Target, a 3'-5' exoribonuclease Rv2179c-like domain-containing protein from Pseudomonadota: MPQPGAPMFDYMIDVETTGTNPEENAIIQIAAVRFNRHTKEIDHRFFDRALTVPEGRYWSESTRDWWMGQPDVLRGILSRAEPSAIVIKAFWDWVAEGSSLCPRAFWGKPTTFDYNFIASYFRQYGLMQPFHYREAIDLNSYLLGRGHENRRDFWKTIEPVGDAHNALHDCLYQIRAIFAS

Starting design, a 74-residue minibinder: FYSDEDDAEDLEWLRETARELGVPVTEEDIAVYLYLFRAAMGPKPPDETPEERAAKRAKARAKFRKFFEELRAR

Backbone model:
Amino acid sequence: MPQPGAPMFDYMIDVETTGTNPEENAIIQIAAVRFNRHTKEIDHRFFDRALTVPEGRYWSESTRDWWMGQPDVLRGILSRAEPSAIVIKAFWDWVAEGSSLCPRAFWGKPTTFDYNFIASYFRQYGLMQPFHYREAIDLNSYLLGRGHENRRDFWKTIEPVGDAHNALHDCLYQIRAIFAS
Amino acid sequence: FYSDEDDAEDLEWLRETARELGVPVTEEDIAVYLYLFRAAMGPKPPDETPEERAAKRAKARAKFRKFFEELRAR
């Protein structure tokens, strides 16, 4: 029997970026999926939007060099990129469409990467942070706590979703791991 | 922003360098490489001198020549 009316309070977030410094570098894609870790339900109204690099944020040399080897993926991002102010507001609105009955959990791999980039963008555009920092969950730490001490072996058991370097596919792959844990 | 003339110059450099090194790159790839070439040069300051632009361009060109040489070797 499904749990009618159960809130979706888990958010898997994966960002593609121009570097690893959330204050100096930029987000170029946000993918996010709402799910419920207990009922194993996924909200199929995904978020998947690309962003232009705003003034005042920069490419790191090492990340730029990595993207030079991924021209097809980067072309796909660039072709649909919209101004960052528009996309971050749309993301903020999309987050709010989830239930407010309980704290929203932010999931990342690692959470310190995705959370800090998203938080930096919320600050830059004057949006109130919808994810309390105490509700940020690191996926690999969660898996360790569930007994998966050799994370490489565990991840090998999880069927991949679509293409590597696709942020939305990565979100779904990561949720698959949570459900199997 | 760099001008259309600057873009045309750097696009032609990318095309010619790939051709010279025998690297089969598509026009779609070249467009992405121009984007990354501009990222390598960094933002255009309002008072950029021709000497500063030439230095940034030379650095970006060296990076892309090395990249194309690595592709050829594969």
């Amino acid at each position: 029997m499904p749990q009618p009316g159960a809130p979706m309070f888990d958010y898997m977030i994966d960002v593609e970026t121009t570097g690893t410094n959330p204050e100096e570098n930029a987000i170029i894609q946000i993918a996010a999926v709402r799910f419920n870790r207990h009922t194993k339900e996924i909200d199929h109204r995904f978020f998947d939007r690309a962003l232009t690099v705003p003034e005042g944020r920069y490419w790191s040399e090492s990340t730029r060099d990595w993207w030079m080897g991924q021209p097809d993926v980067l072309r796909g991002i660039l072709s649909r990129a919209e101004p960052s102010a528009i996309v971050i507001k749309a993301f903020w609105d999309w987050v709010a469409e989830g239930s407010s009955l309980c704290p929203r959990a932010f999931w990342g791999k690692p959470t310190t990467f995705d959370y800090n980039f998203i938080a930096s963008y919320f600050r830059q555009y004057g949006l109130m942070q919808p994810f309390h920092y105490r509700e940020a969950i690191d996926l690999n730490s969660y898996l360790l706590g569930r007994g998966h001490e050799n994370r490489r072996d565990f991840w090998k058991t999880i069927e991949p979703v679509g293409d590597a370097h696709n942020a939305l596919h990565d979100c779904l792959y990561q949720i698959r791991a949570i459900f199997a844990s | 922003f760099y001008s259309d003339e600057d873009d045309a110059e750097d696009l032609e450099w990318l095309r010619e360098t790939a051709r010279e090194l025998g690297v089969p790159v598509t026009e779609e790839d070249i467009a992405v490489y121009l984007y990354l070439f501009r990222a390598a040069m960094g933002p255009k300051p309002p008072d950029e001198t021709p000497e500063e632009r030439a230095a940034k361009r030379a650095k970006a060109r060296a990076k892309f020549r090395k990249f194309f040489e690595e592709l050829r070797a594969r």

The target site was largely helical, with a hydrophobic patch (Trp67, Met68, Pro71, Leu74, Leu78 and the loop residue Trp59) accompanied by charged Glu61, Arg64, Asp65, Asp72 and Arg75. The binder covered the patch with helix 2, while its helix 3 reached target Glu61, Asp65 and Met68.

All structures and binding effects described here, however plausible, were computed rather than measured. Each round mutated the baseline, the best design so far, and only mutations that improved on it were carried forward.

## Round 1: Tyr35Ile and Lys56Ile

The predicted affinity of the Tyr35Ile/Lys56Ile variant was far lower than that of the starting design. Binder Tyr35, in helix 2, had rested against target Trp59 and Leu78, whereas Ile35 met target His44, Phe46, Leu168 and Leu172 in a different binding arrangement. Binder position 56, in helix 3, made no lasting contact in either form, so loss of the aromatic ring was the likelier cause.

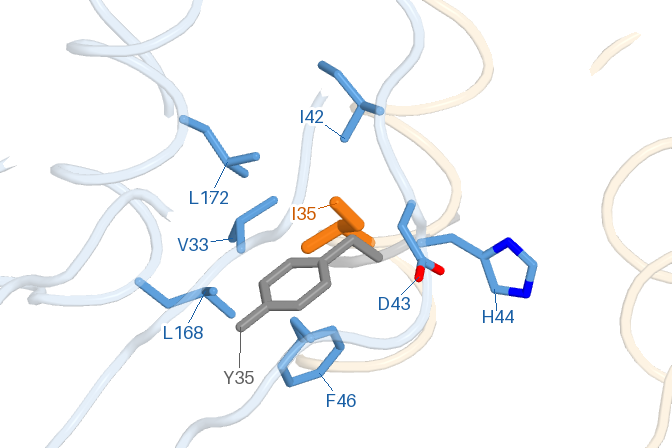
Tyr35Ile near target His44, Phe46, Leu168 and Leu172, with the old binder superimposed on the new arrangement (old side chain gray, new orange, target residues blue). Each close-up shows one of several predicted models, with close polar atoms joined by dashes; some don't hold up in repeat predictions, and the text doesn't count them.

## Round 2: Ala39Phe and Ala40Gly

In the Ala39Phe/Ala40Gly variant, the modelled interaction was greatly weakened. In binder helix 2, Phe39 kept alanine's contact with target Trp59 and added Val53, but Gly40 only grazed target Arg64, against which Ala40 had packed. Crowding by the ring or a helix loosened by glycine may have been responsible.

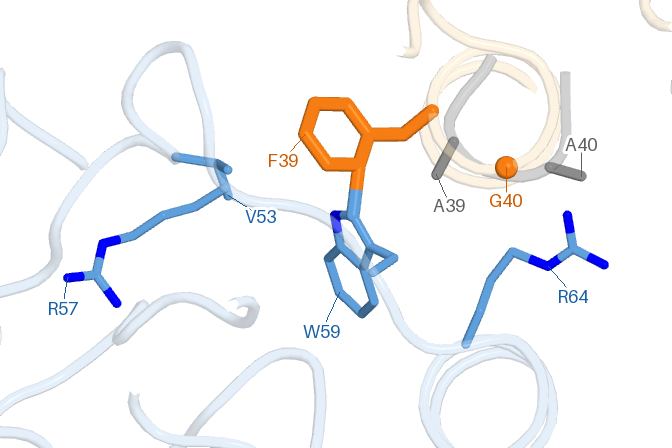
Ala39Phe and Ala40Gly with target Val53, Trp59 and Arg64.

## Round 3: Tyr35Gln and Phe67Leu

What Tyr35Gln and Phe67Leu did to predicted binding was weaken it severely. Binder Tyr35 had contacted target Trp59 and Leu78, and binder Phe67, in helix 3, had lain against target Met68. The variant could not be placed reliably, perhaps because both mutations withdrew aromatic surface from hydrophobic partners.

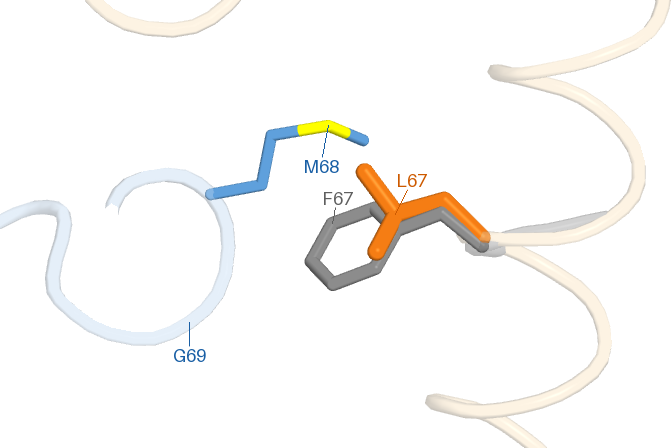
Phe67Leu, overlaid on the earlier complex, beside target Met68 and Gly69.

## Round 4: Val32Arg and Phe64Ile

Val32Arg and Phe64Ile were predicted to make a far looser binder. Binder Val32 (helix 2) had nestled among target Pro71, Leu74 and Arg75, and binder Phe64 (helix 3) against target Met68. No dependable arrangement emerged. A long cation probably suited neither the nonpolar surface nor Arg75, although the lost ring may also have mattered.

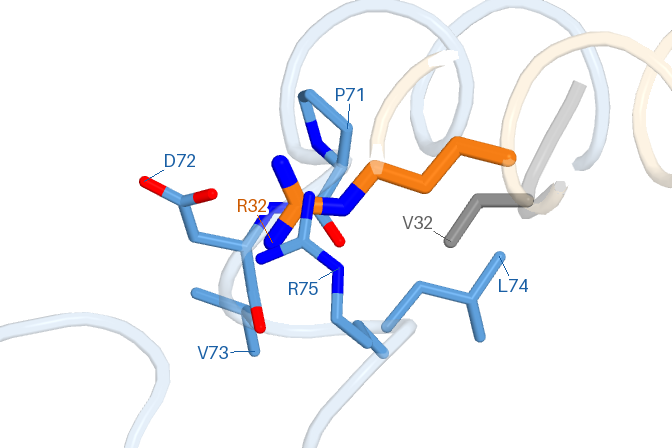
Val32Arg, overlaid on the earlier complex, among target Pro71, Leu74 and Arg75.

## Round 5: Leu34Gly and Phe67His

The computed affinity of the Leu34Gly/Phe67His variant was higher, and it became the baseline. Binder His67 preserved the packing against target Met68 and added a hydrogen bond to its backbone, which phenylalanine cannot offer. This plausibly explained the gain, since binder position 34, in helix 2, had no persistent contact before or after, but the mutations were not separated here.

Elsewhere, binder Tyr33 reached target Met68, and binder Lys59 formed a salt bridge with target Glu61. Binder Asp29 and Pro43 lost their packing against target Pro71 and Tyr58, respectively.

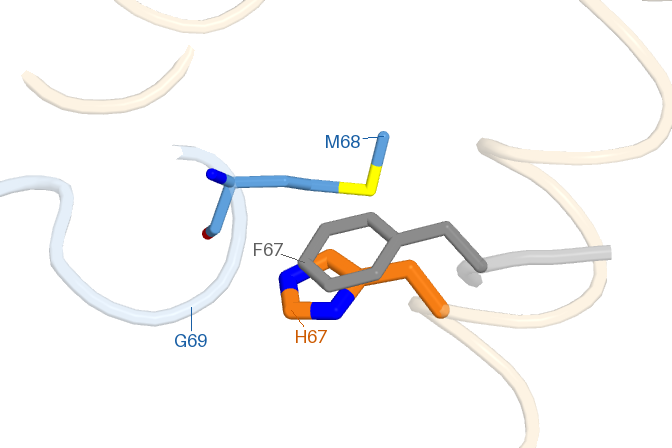
Phe67His beside target Met68 and Gly69.

## Round 6: Asp7Arg and Asp29Asn

With Asp7Arg and Asp29Asn, the predicted interaction was strengthened, and both were carried into the baseline. Binder Asp29, in helix 2, had formed a salt bridge with target Arg75 but sat near the like charge of target Asp72. Neutral Asn29 hydrogen-bonded to both and packed against target Pro71, suggesting that relief of repulsion outweighed the lost bridge. Binder position 7, in helix 1, made no stable contact in either form, though a longer-range charge effect remained possible.

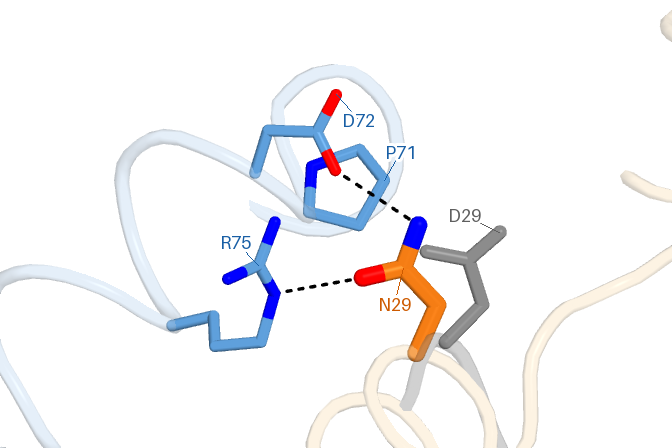
Asp29Asn with target Pro71, Asp72 and Arg75.

## Round 7: Leu36Val and His67Met

The modelled effect of Leu36Val and His67Met was to weaken binding greatly. Binder Leu36, in helix 2, had sat at the centre of the site, touching target Trp59, Arg64, Trp67, Met68 and Leu74. The variant's placement was uncertain, but valine probably underfilled this pocket, and methionine could not reproduce the hydrogen bond from binder His67 to target Met68.

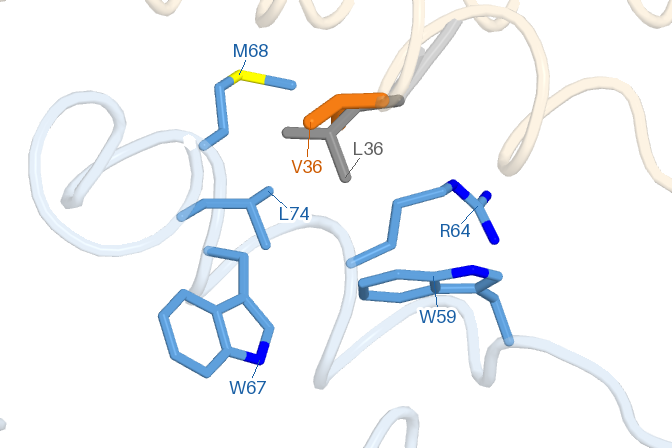
Leu36Val, overlaid on the earlier complex, among target Trp59, Trp67, Met68 and Leu74.

## Round 8: Glu28Arg and Leu36Tyr

Glu28Arg and Leu36Tyr gave what was expected to be a much looser binder, with no well-defined docking. Tyrosine may have been too large and polar for the pocket that binder Leu36 had filled. In helix 2, binder Glu28 had leaned on target Arg75, which an arginine could repel.

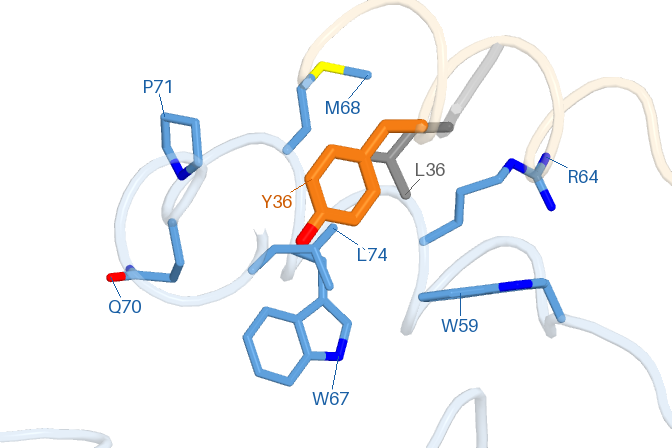
Leu36Tyr, overlaid on the earlier complex, among target Trp59, Trp67, Met68 and Leu74.

## Round 9: Tyr33Met and Tyr35Trp

Compared with the baseline, the Tyr33Met/Tyr35Trp variant had far lower predicted affinity. In binder helix 2, Tyr33 had covered target Met68 and Pro71, and Tyr35 target Trp59 and Leu78. New contacts could not be assigned, but the failure of hydrophobic replacements suggested that shape mattered at one or both positions.

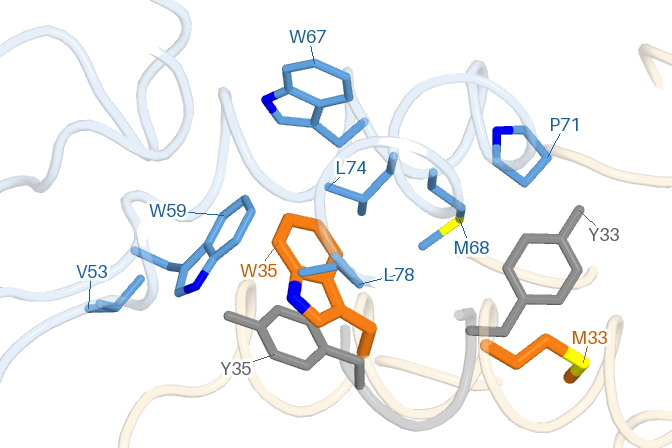
Tyr35Trp and Tyr33Met, overlaid on the earlier complex, with target Trp59, Met68, Pro71 and Leu78.

## Round 10: Glu28Trp and Lys63Arg

In the Glu28Trp/Lys63Arg variant, the computed interaction was weakened. Binder Trp28 still lay against target Arg75. Binder Lys63, in helix 3, had formed salt bridges with target Glu61 and Asp65; Arg63 kept only the latter while touching target Met68. Losing the Glu61 bridge was a plausible cost.

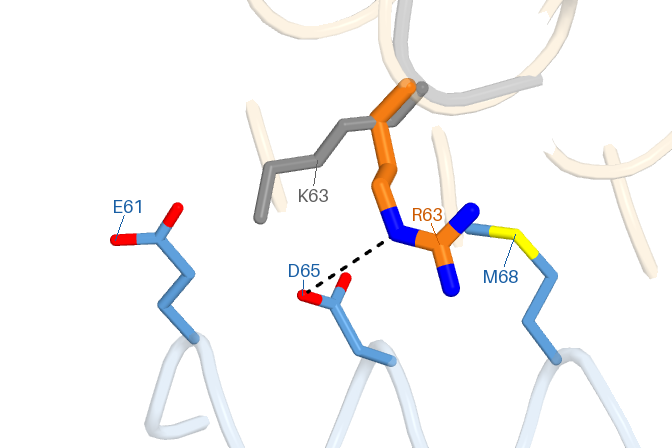
Lys63Arg with target Glu61, Asp65 and Met68.

## Round 11: Ala39Ser and Lys59Leu

Ala39Ser and Lys59Leu left predicted binding about as it was, and were not retained. Binder Ser39 maintained contact with target Trp59 and gained a hydrogen bond to target Arg64. In helix 3, binder Leu59 gave up the salt bridge to target Glu61, and elsewhere binder Tyr33 parted from target Met68. These changes may have cancelled, or each mattered little.

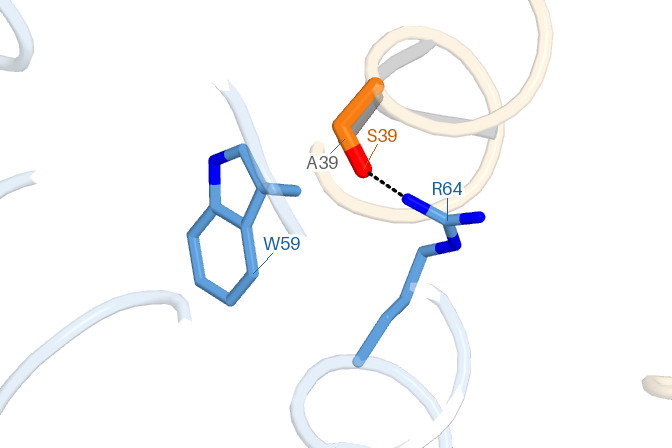
Ala39Ser with target Trp59 and Arg64.

## Round 12: Lys59Ser and His67Phe

Lys59Ser and His67Phe were predicted to make a looser binder. Binder Ser59 lost the bridge to target Glu61, and binder Phe67 touched target Met68 and Gly69 without the backbone hydrogen bond. Binder Asn29 also lost its bond to target Asp72. Because removing Lys59 had been tolerated in round 11, albeit alongside another mutation, histidine seemed the more important loss.

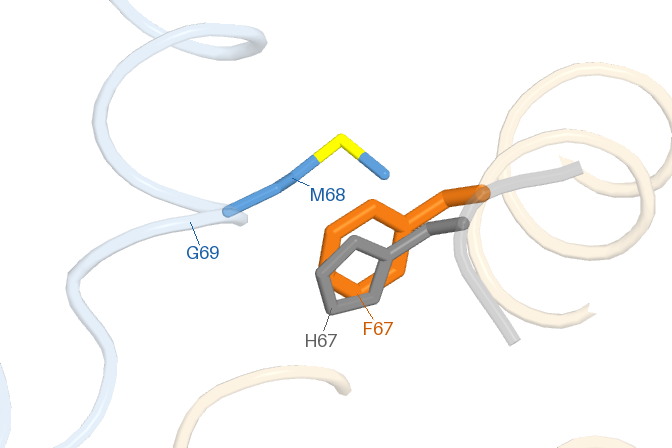
His67Phe beside target Met68 and Gly69.

## Round 13: Lys63Ile and His67Asn

The modelled affinity of the Lys63Ile/His67Asn variant was far below the baseline's. Binder Ile63 lost lysine's salt bridges and only brushed target Glu61, Arg64 and Asp65. Binder Asn67 still touched target Met68 but hydrogen-bonded to target Asp65 instead. The binder shifted, separating its Val32, Leu36 and Lys59 from target Pro71, Trp67 and Glu61, respectively. The polar contacts of helix 3 thus appeared to help position helix 2.

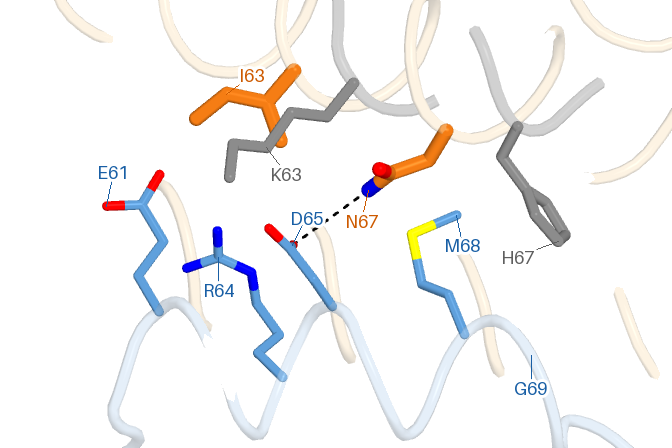
Lys63Ile and His67Asn with target Glu61, Arg64, Asp65 and Met68.

## Round 14: Glu28Gln and Lys63Thr

With Glu28Gln and Lys63Thr, the predicted interaction was weakened. Binder Gln28 stayed against target Arg75, but binder Thr63 exchanged the bridges to target Glu61 and Asp65 for contact with target Met68, which binder Tyr33 no longer reached. A short, neutral side chain presumably could not complement the acidic pair.

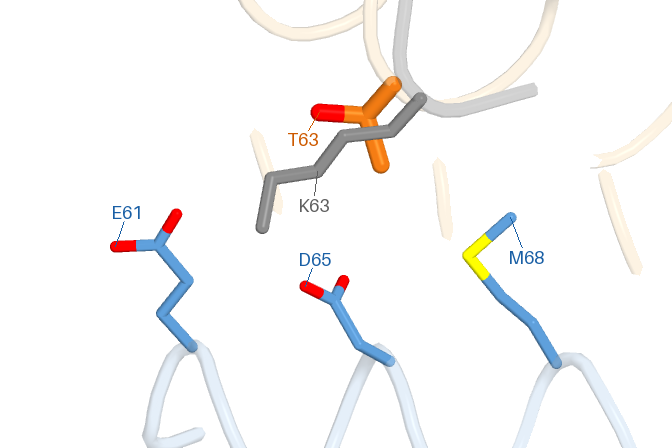
Lys63Thr with target Glu61, Asp65 and Met68.

## Round 15: Glu28Leu and Tyr33Asp

What Glu28Leu and Tyr33Asp did to computed binding was weaken it sharply, leaving the binder's position unresolved. Binder Glu28 had contacted target Arg75, and binder Tyr33 target Met68 and Pro71. Replacing that ring with a small anion probably left nonpolar surface uncovered, though leucine may have contributed to the loss.

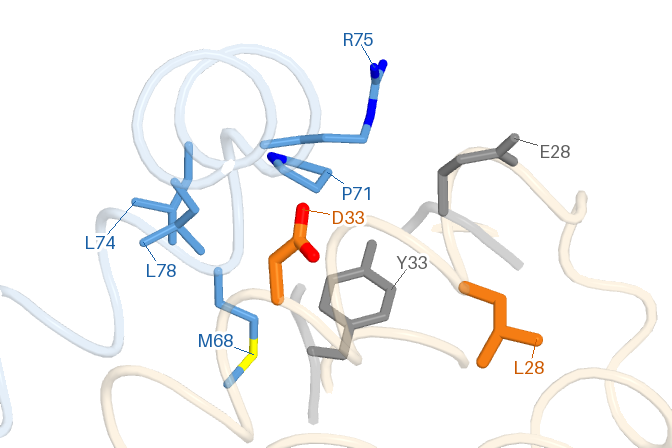
Tyr33Asp and Glu28Leu, overlaid on the earlier complex, with target Met68, Pro71 and Arg75.

## Round 16: Val32Tyr and Pro43Asn

Val32Tyr and Pro43Asn made a far looser binder in the predictions, with no trustworthy bound structure. Tyrosine may have overfilled the space that binder Val32 had occupied among target Pro71, Leu74 and Arg75. Removing binder Pro43, which had touched target Tyr58, could also have slackened its loop.

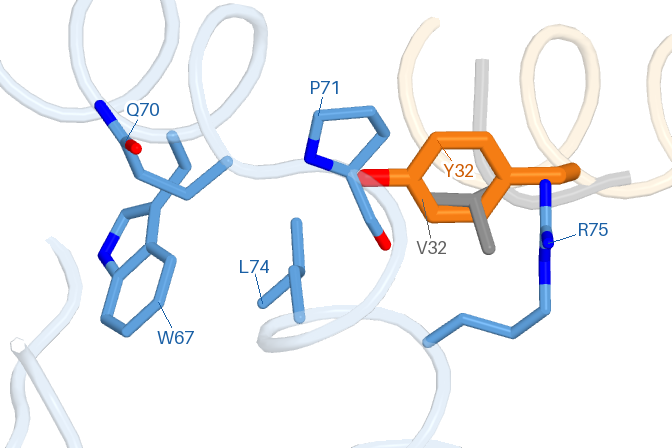
Val32Tyr with target Trp67, Pro71, Leu74 and Arg75.

## Round 17: Val32Ile and Ala40Asn

The expected affinity of the Val32Ile/Ala40Asn variant was far lower than the baseline's, and its contacts could not be established. Both mutations enlarged small binder residues, Val32 beside target Pro71, Leu74 and Arg75, and Ala40 beside target Arg64. Crowding at either was possible, but the size of the loss remained unexplained.

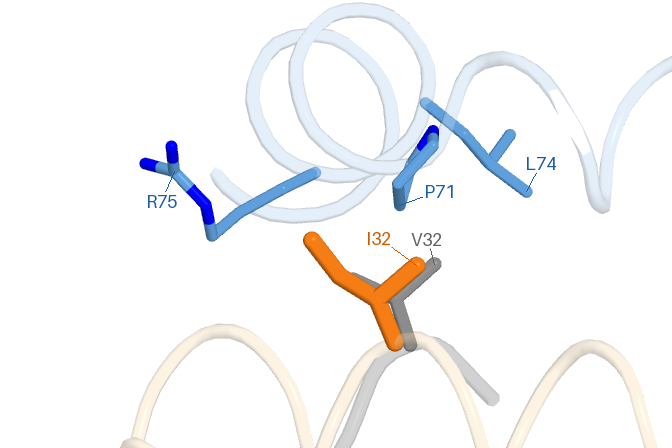
Val32Ile, overlaid on the earlier complex, among target Pro71, Leu74 and Arg75.

## The resulting design

The best design came from round 6. It carried Asp7Arg, Asp29Asn, Leu34Gly and Phe67His, and was predicted to bind far better than the starting design.

Final sequence: FYSDEDRAEDLEWLRETARELGVPVTEENIAVYGYLFRAAMGPKPPDETPEERAAKRAKARAKFRKHFEELRAR

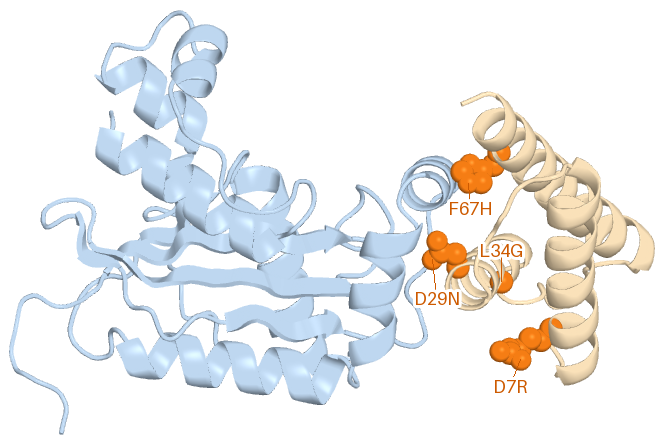
The final complex, with the target pale blue, the binder pale orange and side chains that differ from the start as orange spheres.

The predictions favored a closely fitted hydrophobic face on binder helix 2: leucine at 36 in the central pocket, valine at 32, tyrosines at 33 and 35, and small residues at 39 and 40. Around it, they favored neutral Asn29 bonding to target Asp72 and Arg75, Lys63 bridging target Glu61 and Asp65, and His67 bonding to the backbone of target Met68, against which binder Phe64 also packed. Binder Lys59 appeared more dispensable.

They disfavored resizing or charging the hydrophobic face, placing an acid beside target Asp72, and giving up the polar contacts of binder positions 63 and 67. Because mutations always came in pairs, these preferences for individual positions remained inferences.